User: The target is tetratricopeptide repeat protein 1 from Neoptera.

Target sequence: MINRKKSAIDDCSKAIELNKLYVKVYLRRAKLYEDTEKLDESLEDYKKILEMDPANKEAREAQIRLPPKIAERNEKMKNEMLGKLKDLGNMFLKPFGLSTQNFEMNQDPNSGGYSINFKQNPNEPSL

Starting minibinder: SNKDEVYAYMIRFAEVALEFLKKRGVGMTEEELRERFYRFVKEFEEEEGVSLDEAYKEIDRLLAQ

In silico complex, binder last:
């Protein structure tokens, strides 16, 4: 199934090389990209359709549908990467008697920037 | 985006950890610390399938402080 969809994507790409204004082919490729979880590529093709046909309903609906799906995918990927970074950080800190729990991260509500503070013990006096 | 945020976390972690280890006096040379931080970055690159070339340069900068 994926091999046939990849081949269909390649055929669409070749047709677009020959006629860059071929809205129907962009629409077919955008659907195939979405069906194969290539959400960014799909959104770009729908954007191209809107440049050529601003009233295209399917492309307009995709502009509403795809950005939240992409944001959700990106958030999930970020959380997975941060979890792995935490696991590696704990392994790195273990020989020193530390863990990532010794590190508090605070986000500045005004700037959105992060600060990280070391916390040996909540009530321990400073050295 | 996602990689930039994770990179920022990694560098901030390295900064705080390095400051603590320097104050504690862990008896490690700068080269030994570099090797441990380099390994940490490399293991993350391998696990995620990414390249973080700038992280190695930033670790060198932090150690030179």
């Amino acid at each position: 199934m994926i091999n046939r969809k990849k081949s269909a994507i390649d055929d669409c790409s070749k047709a677009i090389e020959l006629n860059k204004l071929y809205v129907k082919v962009y629409l077919r490729r955008a659907k195939l990209y979405e069906d194969t979880e290539k959400l960014d590529e799909s959104l770009e093709d729908y954007k191209k359709i809107l440049e050529m046909d601003p009233a295209n309903k399917e492309a307009r609906e995709a502009q509403i549908r795809l950005p939240p799906k992409i944001a959700e995918r990106n958030e999930k990927m970020k959380n997975e990467m941060l979890g792995k970074l935490k696991d590696l950080g704990n392994m790195f800190l273990k020989p020193f008697g530390l863990s990532t729990q010794n590190f508090e991260m605070n986000q500045d509500p005004n700037s959105g920037g992060y600060s990280i503070n070391f916390k040996q013990n909540p009530n321990e006096p400073s050295l | 985006s996602n990689k930039d945020e994770v990179y920022a976390y990694m560098i901030r972690f390295a900064e705080v950890a390095l400051e603590f280890l320097k104050k504690r006096g862990v008896g490690m040379t700068e080269e030994e610390l570099r090797e441990r931080f380099y390994r940490f970055v490399k293991e993350f690159e391998e696990e995620e399938g990414v390249s973080l070339d700038e992280a190695y340069k930033e670790i060198d900068r932090l150690l030179a402080q």

Advisor: All structures and binding outcomes here are computed, not measured.

User: Would the binder's Phe13His mutant be predicted to bind better or worse than the starting design?

Advisor: Worse, by prediction. Phe13, in the first helix, rests against the target's Phe92, Leu93 and Phe103, while the mutant has no reliably modelled placement. Histidine is probably too polar for that greasy patch.

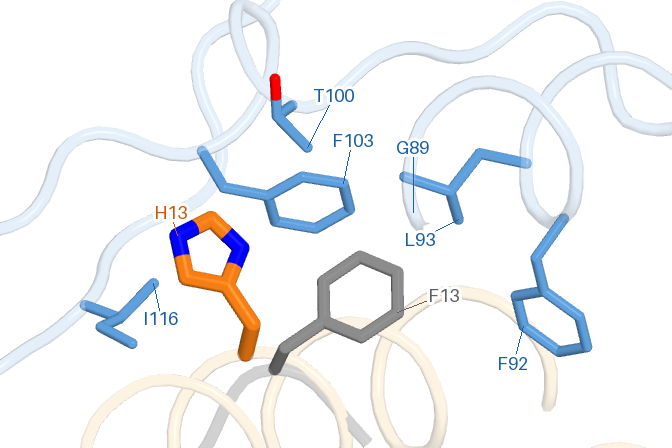
Phe13His near the target's Phe92, Leu93 and Phe103, with the old side chain gray, the new one orange and target residues blue. Dashes in these pictures mark polar contacts in a single prediction; the description keeps to bonds found in a majority of the models.

User: If Phe20Lys were made, would predicted binding suffer?

Advisor: No, it would hold steady. Phe20, further along that helix, touches the target's Leu98 and Phe118. Lysine keeps only Phe118, perhaps through its hydrocarbon stem. The starting design remains the incumbent.

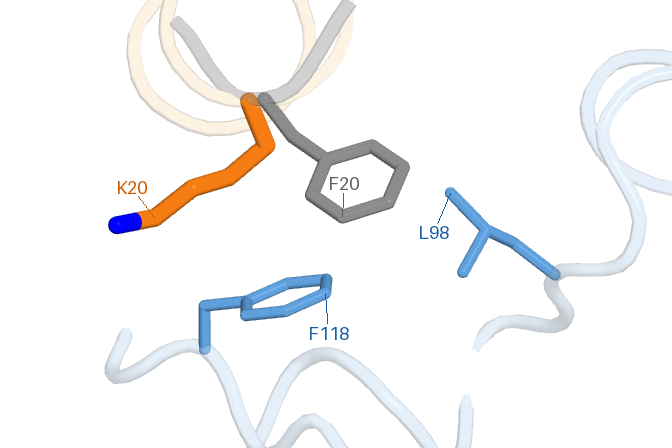
Phe20Lys beside the target's Leu98 and Phe118.

User: Would Tyr9Val improve our hit?

Advisor: Yes, a predicted improvement, and it becomes the incumbent. At this first-helix position, tyrosine and valine both meet the target's Leu82, Leu85, Met105 and Tyr114, so the contacts don't explain the gain. A compact, nonpolar side chain may simply fit more easily.

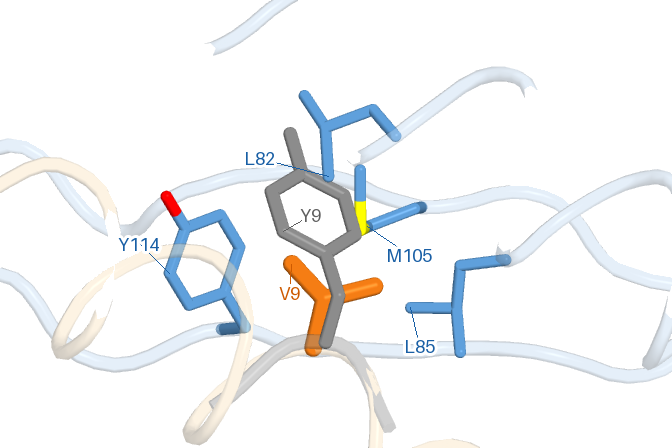
Tyr9Val among the target's Leu82, Leu85, Met105 and Tyr114.

User: Would Arg36Met bind less well than the incumbent?

Advisor: Yes, far less well in the predictions. Arg36, in the second helix, lies against the target's Phe92, and the mutant finds no dependable position. That contact hardly explains so large a drop, though methionine does lack arginine's charge and hydrogen-bond donors.

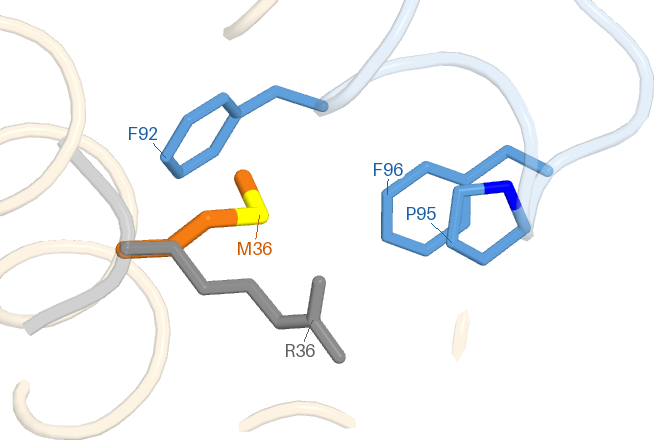
Arg36Met near the target's Phe92, Pro95 and Phe96.

User: Is Glu47Ile deleterious to modelled binding?

Advisor: No, it is predicted to be neutral, and isn't kept. Glu47, in the second helix, forms a salt bridge with the target's Lys84. Isoleucine gives that up but still touches Lys84 and reaches Leu88, possibly an even trade. The binder's Arg36 also loses contact with the target's Phe92.

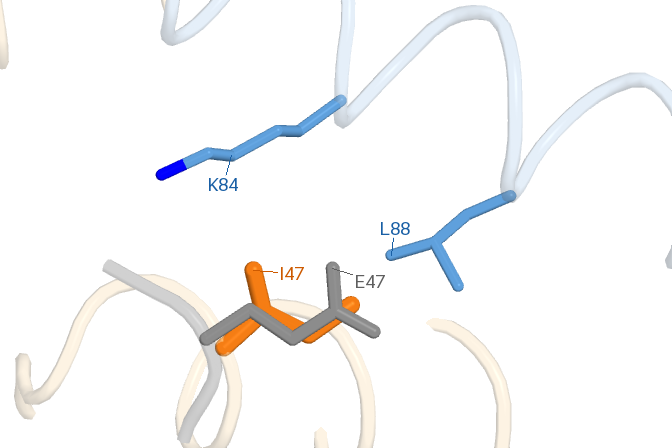
Glu47Ile beside the target's Lys84 and Leu88.

User: Is the mutant with Lys3His, Ala17Val, Leu21Phe and Glu47Ala worse at binding?

Advisor: No, it is computed to be equivalent, so the incumbent stays. In the first helix, His3 settles against the target's Met81, which lysine only grazes. Val17 adds the target's Leu93 to Phe103, and Phe21 adds Phe92 to Phe96. Ala47 touches the target's Lys84 without a salt bridge. Gains and losses may cancel.

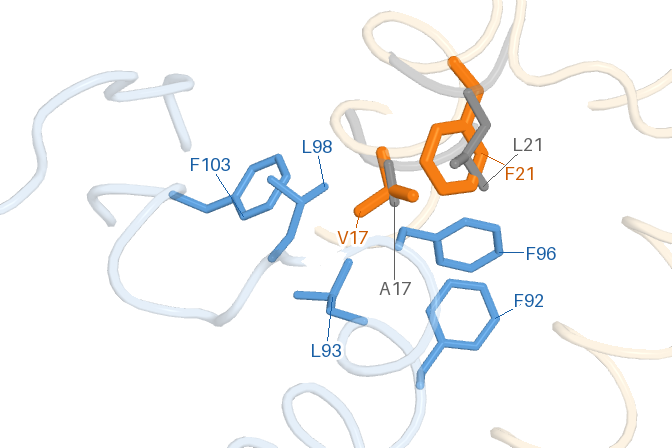
Leu21Phe and Ala17Val near the target's Phe92, Leu93, Phe96 and Phe103.

User: Would Leu33Phe bind better or worse?

Advisor: Better, by prediction, making it the incumbent. Leu33, in the second helix, has no consistent target contact, whereas phenylalanine reaches the target's Phe92 and Phe96, plausibly completing an aromatic cluster.

The first helix's contacts shift too. Binder residues Val6, Val9 and Arg12 gain the target's Leu85, Ile116 and Phe103, respectively. Both valines leave Leu82, and the binder's Asn2 loses its hydrogen bond to the target's Asn74 backbone.

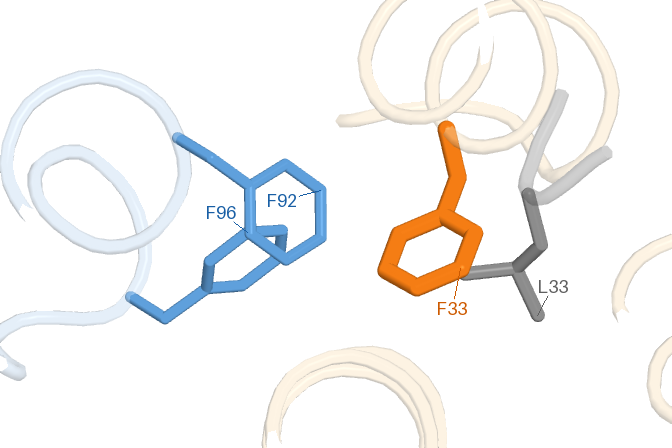
Leu33Phe beside the target's Phe92 and Phe96.

User: If Arg12Lys, Phe33His, Glu47Lys and Glu48Asp were made together, would binding suffer?

Advisor: Yes, predicted binding would suffer badly, with no trustworthy arrangement of the complex. In the incumbent, Arg12 touches the target's Phe103 and Ile116 and hydrogen-bonds to the Ile116 backbone, while Glu48 meets Met81 and Lys84. His33 would bring polarity to the aromatic cluster, and Lys47 would face the target's like-charged Lys84. Any of these swaps could contribute.

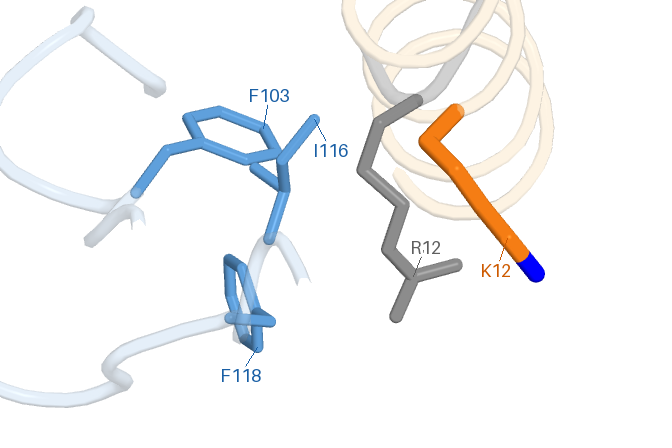
Arg12Lys, overlaid on the earlier design's pose, near the target's Phe103, Ile116 and Phe118.

User: Would Glu48Phe alone improve our hit?

Advisor: No, it's a lateral change in the predictions, and is set aside. At this second-helix position, the ring keeps the target's Met81 and Lys84 and adds Met77 and Glu80. The binder's Asn2 gains the target's Met81, but Val6 loses it, and Phe44's contact and Glu47's salt bridge with the target's Lys84 disappear, perhaps offsetting the gains.

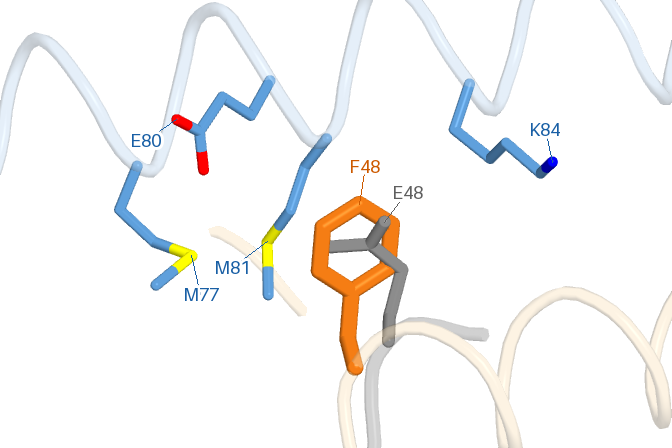
Glu48Phe among the target's Met77, Glu80, Met81 and Lys84.

User: Would the mutant with Asn2Asp, Phe13Val, Ala17His and Val26Tyr bind less well?

Advisor: Yes, it is expected to bind far less well, and cannot be placed with confidence. In the incumbent, Asn2 touches the target's Lys78, Phe13 spans a patch including Gly89, Phe92 and Phe103, Ala17 meets Phe92 and Phe96, and the loop residue Val26 meets Phe96. Val13 might leave a cavity, and His17 or Tyr26 might crowd the interface, but no swap is isolated.

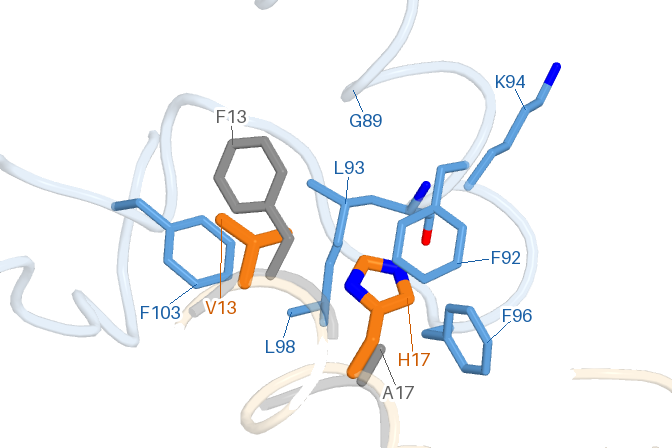
Ala17His and Phe13Val, overlaid on the earlier design's pose, near the target's Phe92, Leu93, Phe96 and Phe103.

User: Is combining Phe20Ala, Phe37His, Phe40Met and Glu47Lys deleterious?

Advisor: Yes, severely so by prediction, and no convincing complex emerges. The incumbent's Phe20 covers the target's Phe96, Leu98 and Phe118. In the second helix, Phe37 touches the target's Phe92, and Phe40 lies across Leu85, Leu88, Gly89 and Phe92. Replacing these rings probably weakens the hydrophobic face, while Lys47 may repel the target's Lys84. The blame can't be divided.

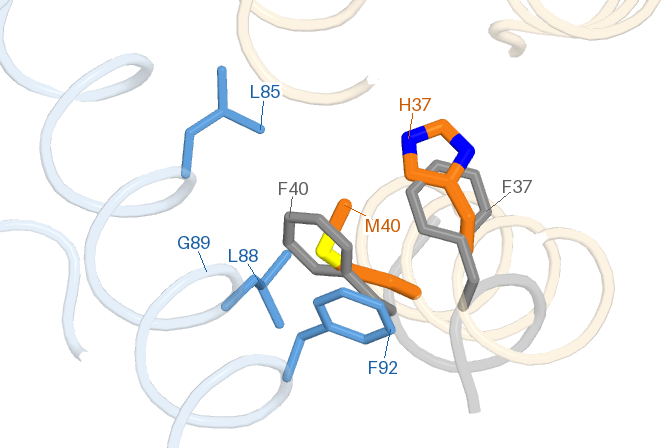
Phe40Met and Phe37His near the target's Leu85, Leu88, Gly89 and Phe92.

User: Is the mutant with Glu5Met, Tyr7Phe, Glu48Phe and Glu54Asp worse at binding?

Advisor: No, it is predicted to be better, and all its swaps enter the incumbent. Glu5, in the first helix, touches the target's Tyr114 and forms a salt bridge with Lys78. Methionine instead nestles among Lys78, Leu82, Met105 and Tyr114. Phe48 again adds the target's Met77 and Glu80, while Asn2 gains Met81 and recovers its Asn74 hydrogen bond. Binder positions 7 and 54 make no lasting contact before or after.

Since Glu48Phe alone is neutral, Met5's hydrophobic fit is a plausible contributor, but it isn't tested separately.

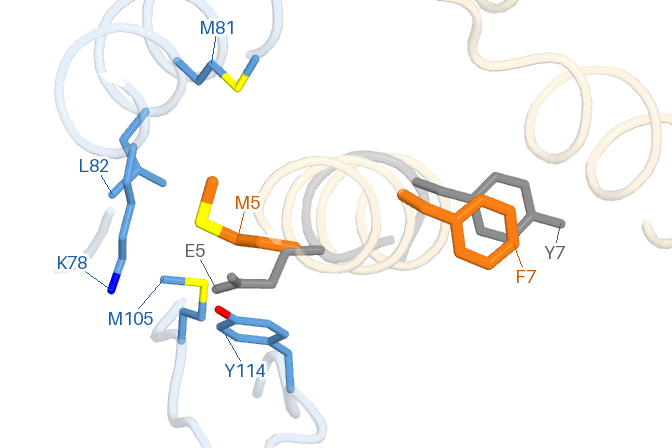
Glu5Met and Tyr7Phe, with the target's Lys78, Leu82, Met105 and Tyr114.

User: Would Phe13Ile bind better or worse?

Advisor: Neither; the prediction is about the same, so Phe13 stays. Isoleucine keeps the target's Phe92, Leu93 and Phe103 but loses Gly89 and Thr100. Taken with the earlier histidine result, this suggests that nonpolar bulk matters more here than a ring.

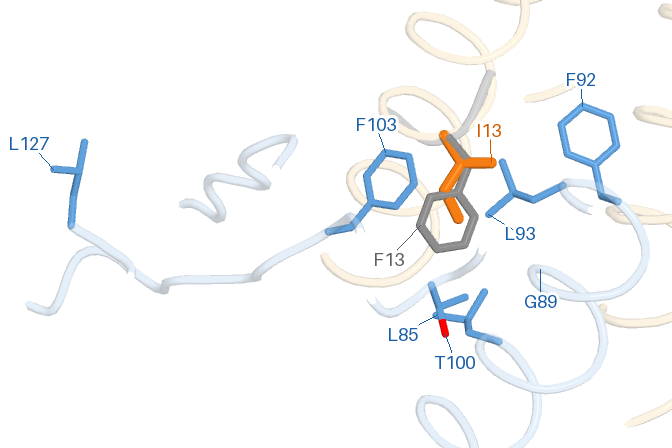
Phe13Ile among the target's Gly89, Phe92, Leu93, Thr100 and Phe103.

User: If Ser51Asp were made, would binding suffer?

Advisor: No, computed binding would hold steady, and the incumbent stands. Neither residue in this binder loop engages the target consistently, so the added charge probably faces solvent.

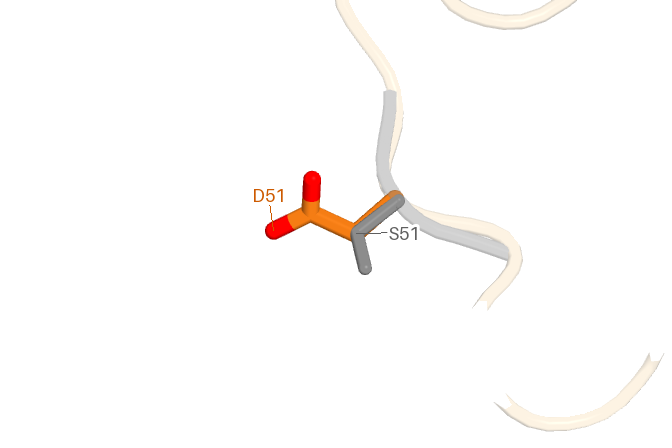
Ser51Asp, with no target residue close enough to draw.

User: Would Lys23Arg improve our hit?

Advisor: No, it's a predicted lateral move, and isn't adopted. This first-helix swap preserves the positive charge, and neither side chain holds a contact with the target.

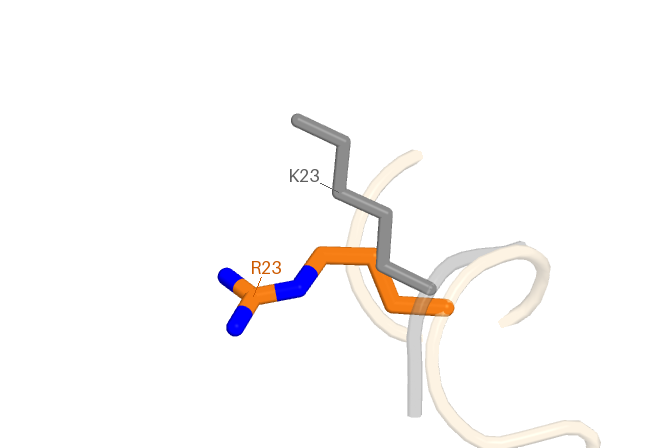
Lys23Arg, with no target residue near enough to show.

User: Would the mutant with Ala8Asp, Phe33Tyr, Phe40Val and Phe44Glu bind less well?

Advisor: Yes, far less well by prediction, with no credible bound position. The incumbent's Ala8 just brushes the target's Tyr114 and Ile116, and Phe44 covers Met81, Lys84, Leu85 and Leu88. Asp8 and Glu44 would put charges beside largely nonpolar surfaces, Val40 would cover less than a ring, and Tyr33 would add a hydroxyl to the aromatic cluster. Their separate effects are unknown.

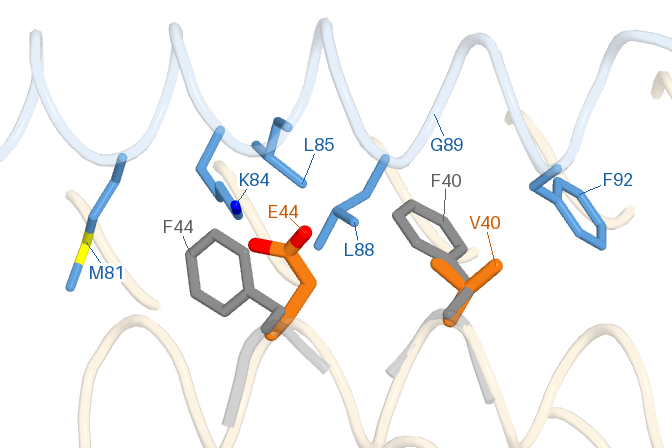
Phe44Glu and Phe40Val, overlaid on the earlier design's pose, near the target's Met81, Leu85, Leu88 and Phe92.

User: Which design comes out best overall?

Advisor: The one carrying Glu5Met, Tyr7Phe, Tyr9Val, Leu33Phe, Glu48Phe and Glu54Asp. It is predicted to bind far better than the start, with a confidently modelled interface.

Final sequence: SNKDMVFAVMIRFAEVALEFLKKRGVGMTEEEFRERFYRFVKEFEEEFGVSLDDAYKEIDRLLAQ

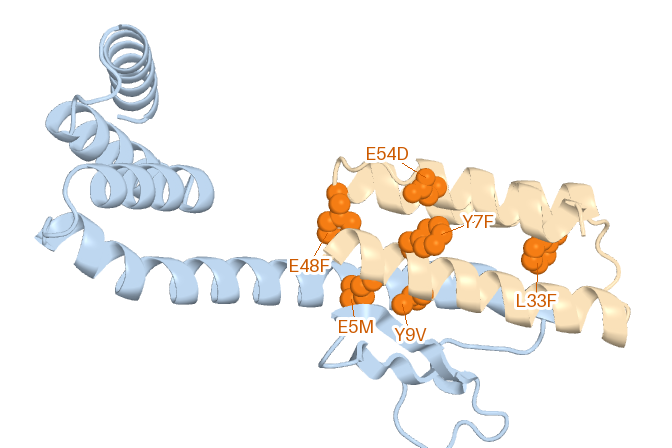
The final complex, with the target pale blue, the binder pale orange and side chains that differ from the start as orange spheres.

User: What does this target want from a binder?

Advisor: The predictions favor a broad hydrophobic face across two helices. On the binder's first helix, that means compact valine at 9, a bulky nonpolar residue at 13 and possibly methionine at 5. On the second, they favor phenylalanine at 33, against the target's Phe92 and Phe96. The binder's Phe37, Phe40 and Phe44 also appear to carry the interface, although they are only changed in combinations.

Arginine is favored at binder position 36, where in the final model it hydrogen-bonds to the backbone of the target's Met91 and Phe92. The binder's Arg12 similarly holds the target's Ile116 backbone. Binder positions 20, 23, 47, 48 and 51 tolerate the single swaps tried.

The predictions argue against histidine at 13 and methionine at 36 and, less specifically, against shrinking or adding polarity to several interface phenylalanines at once.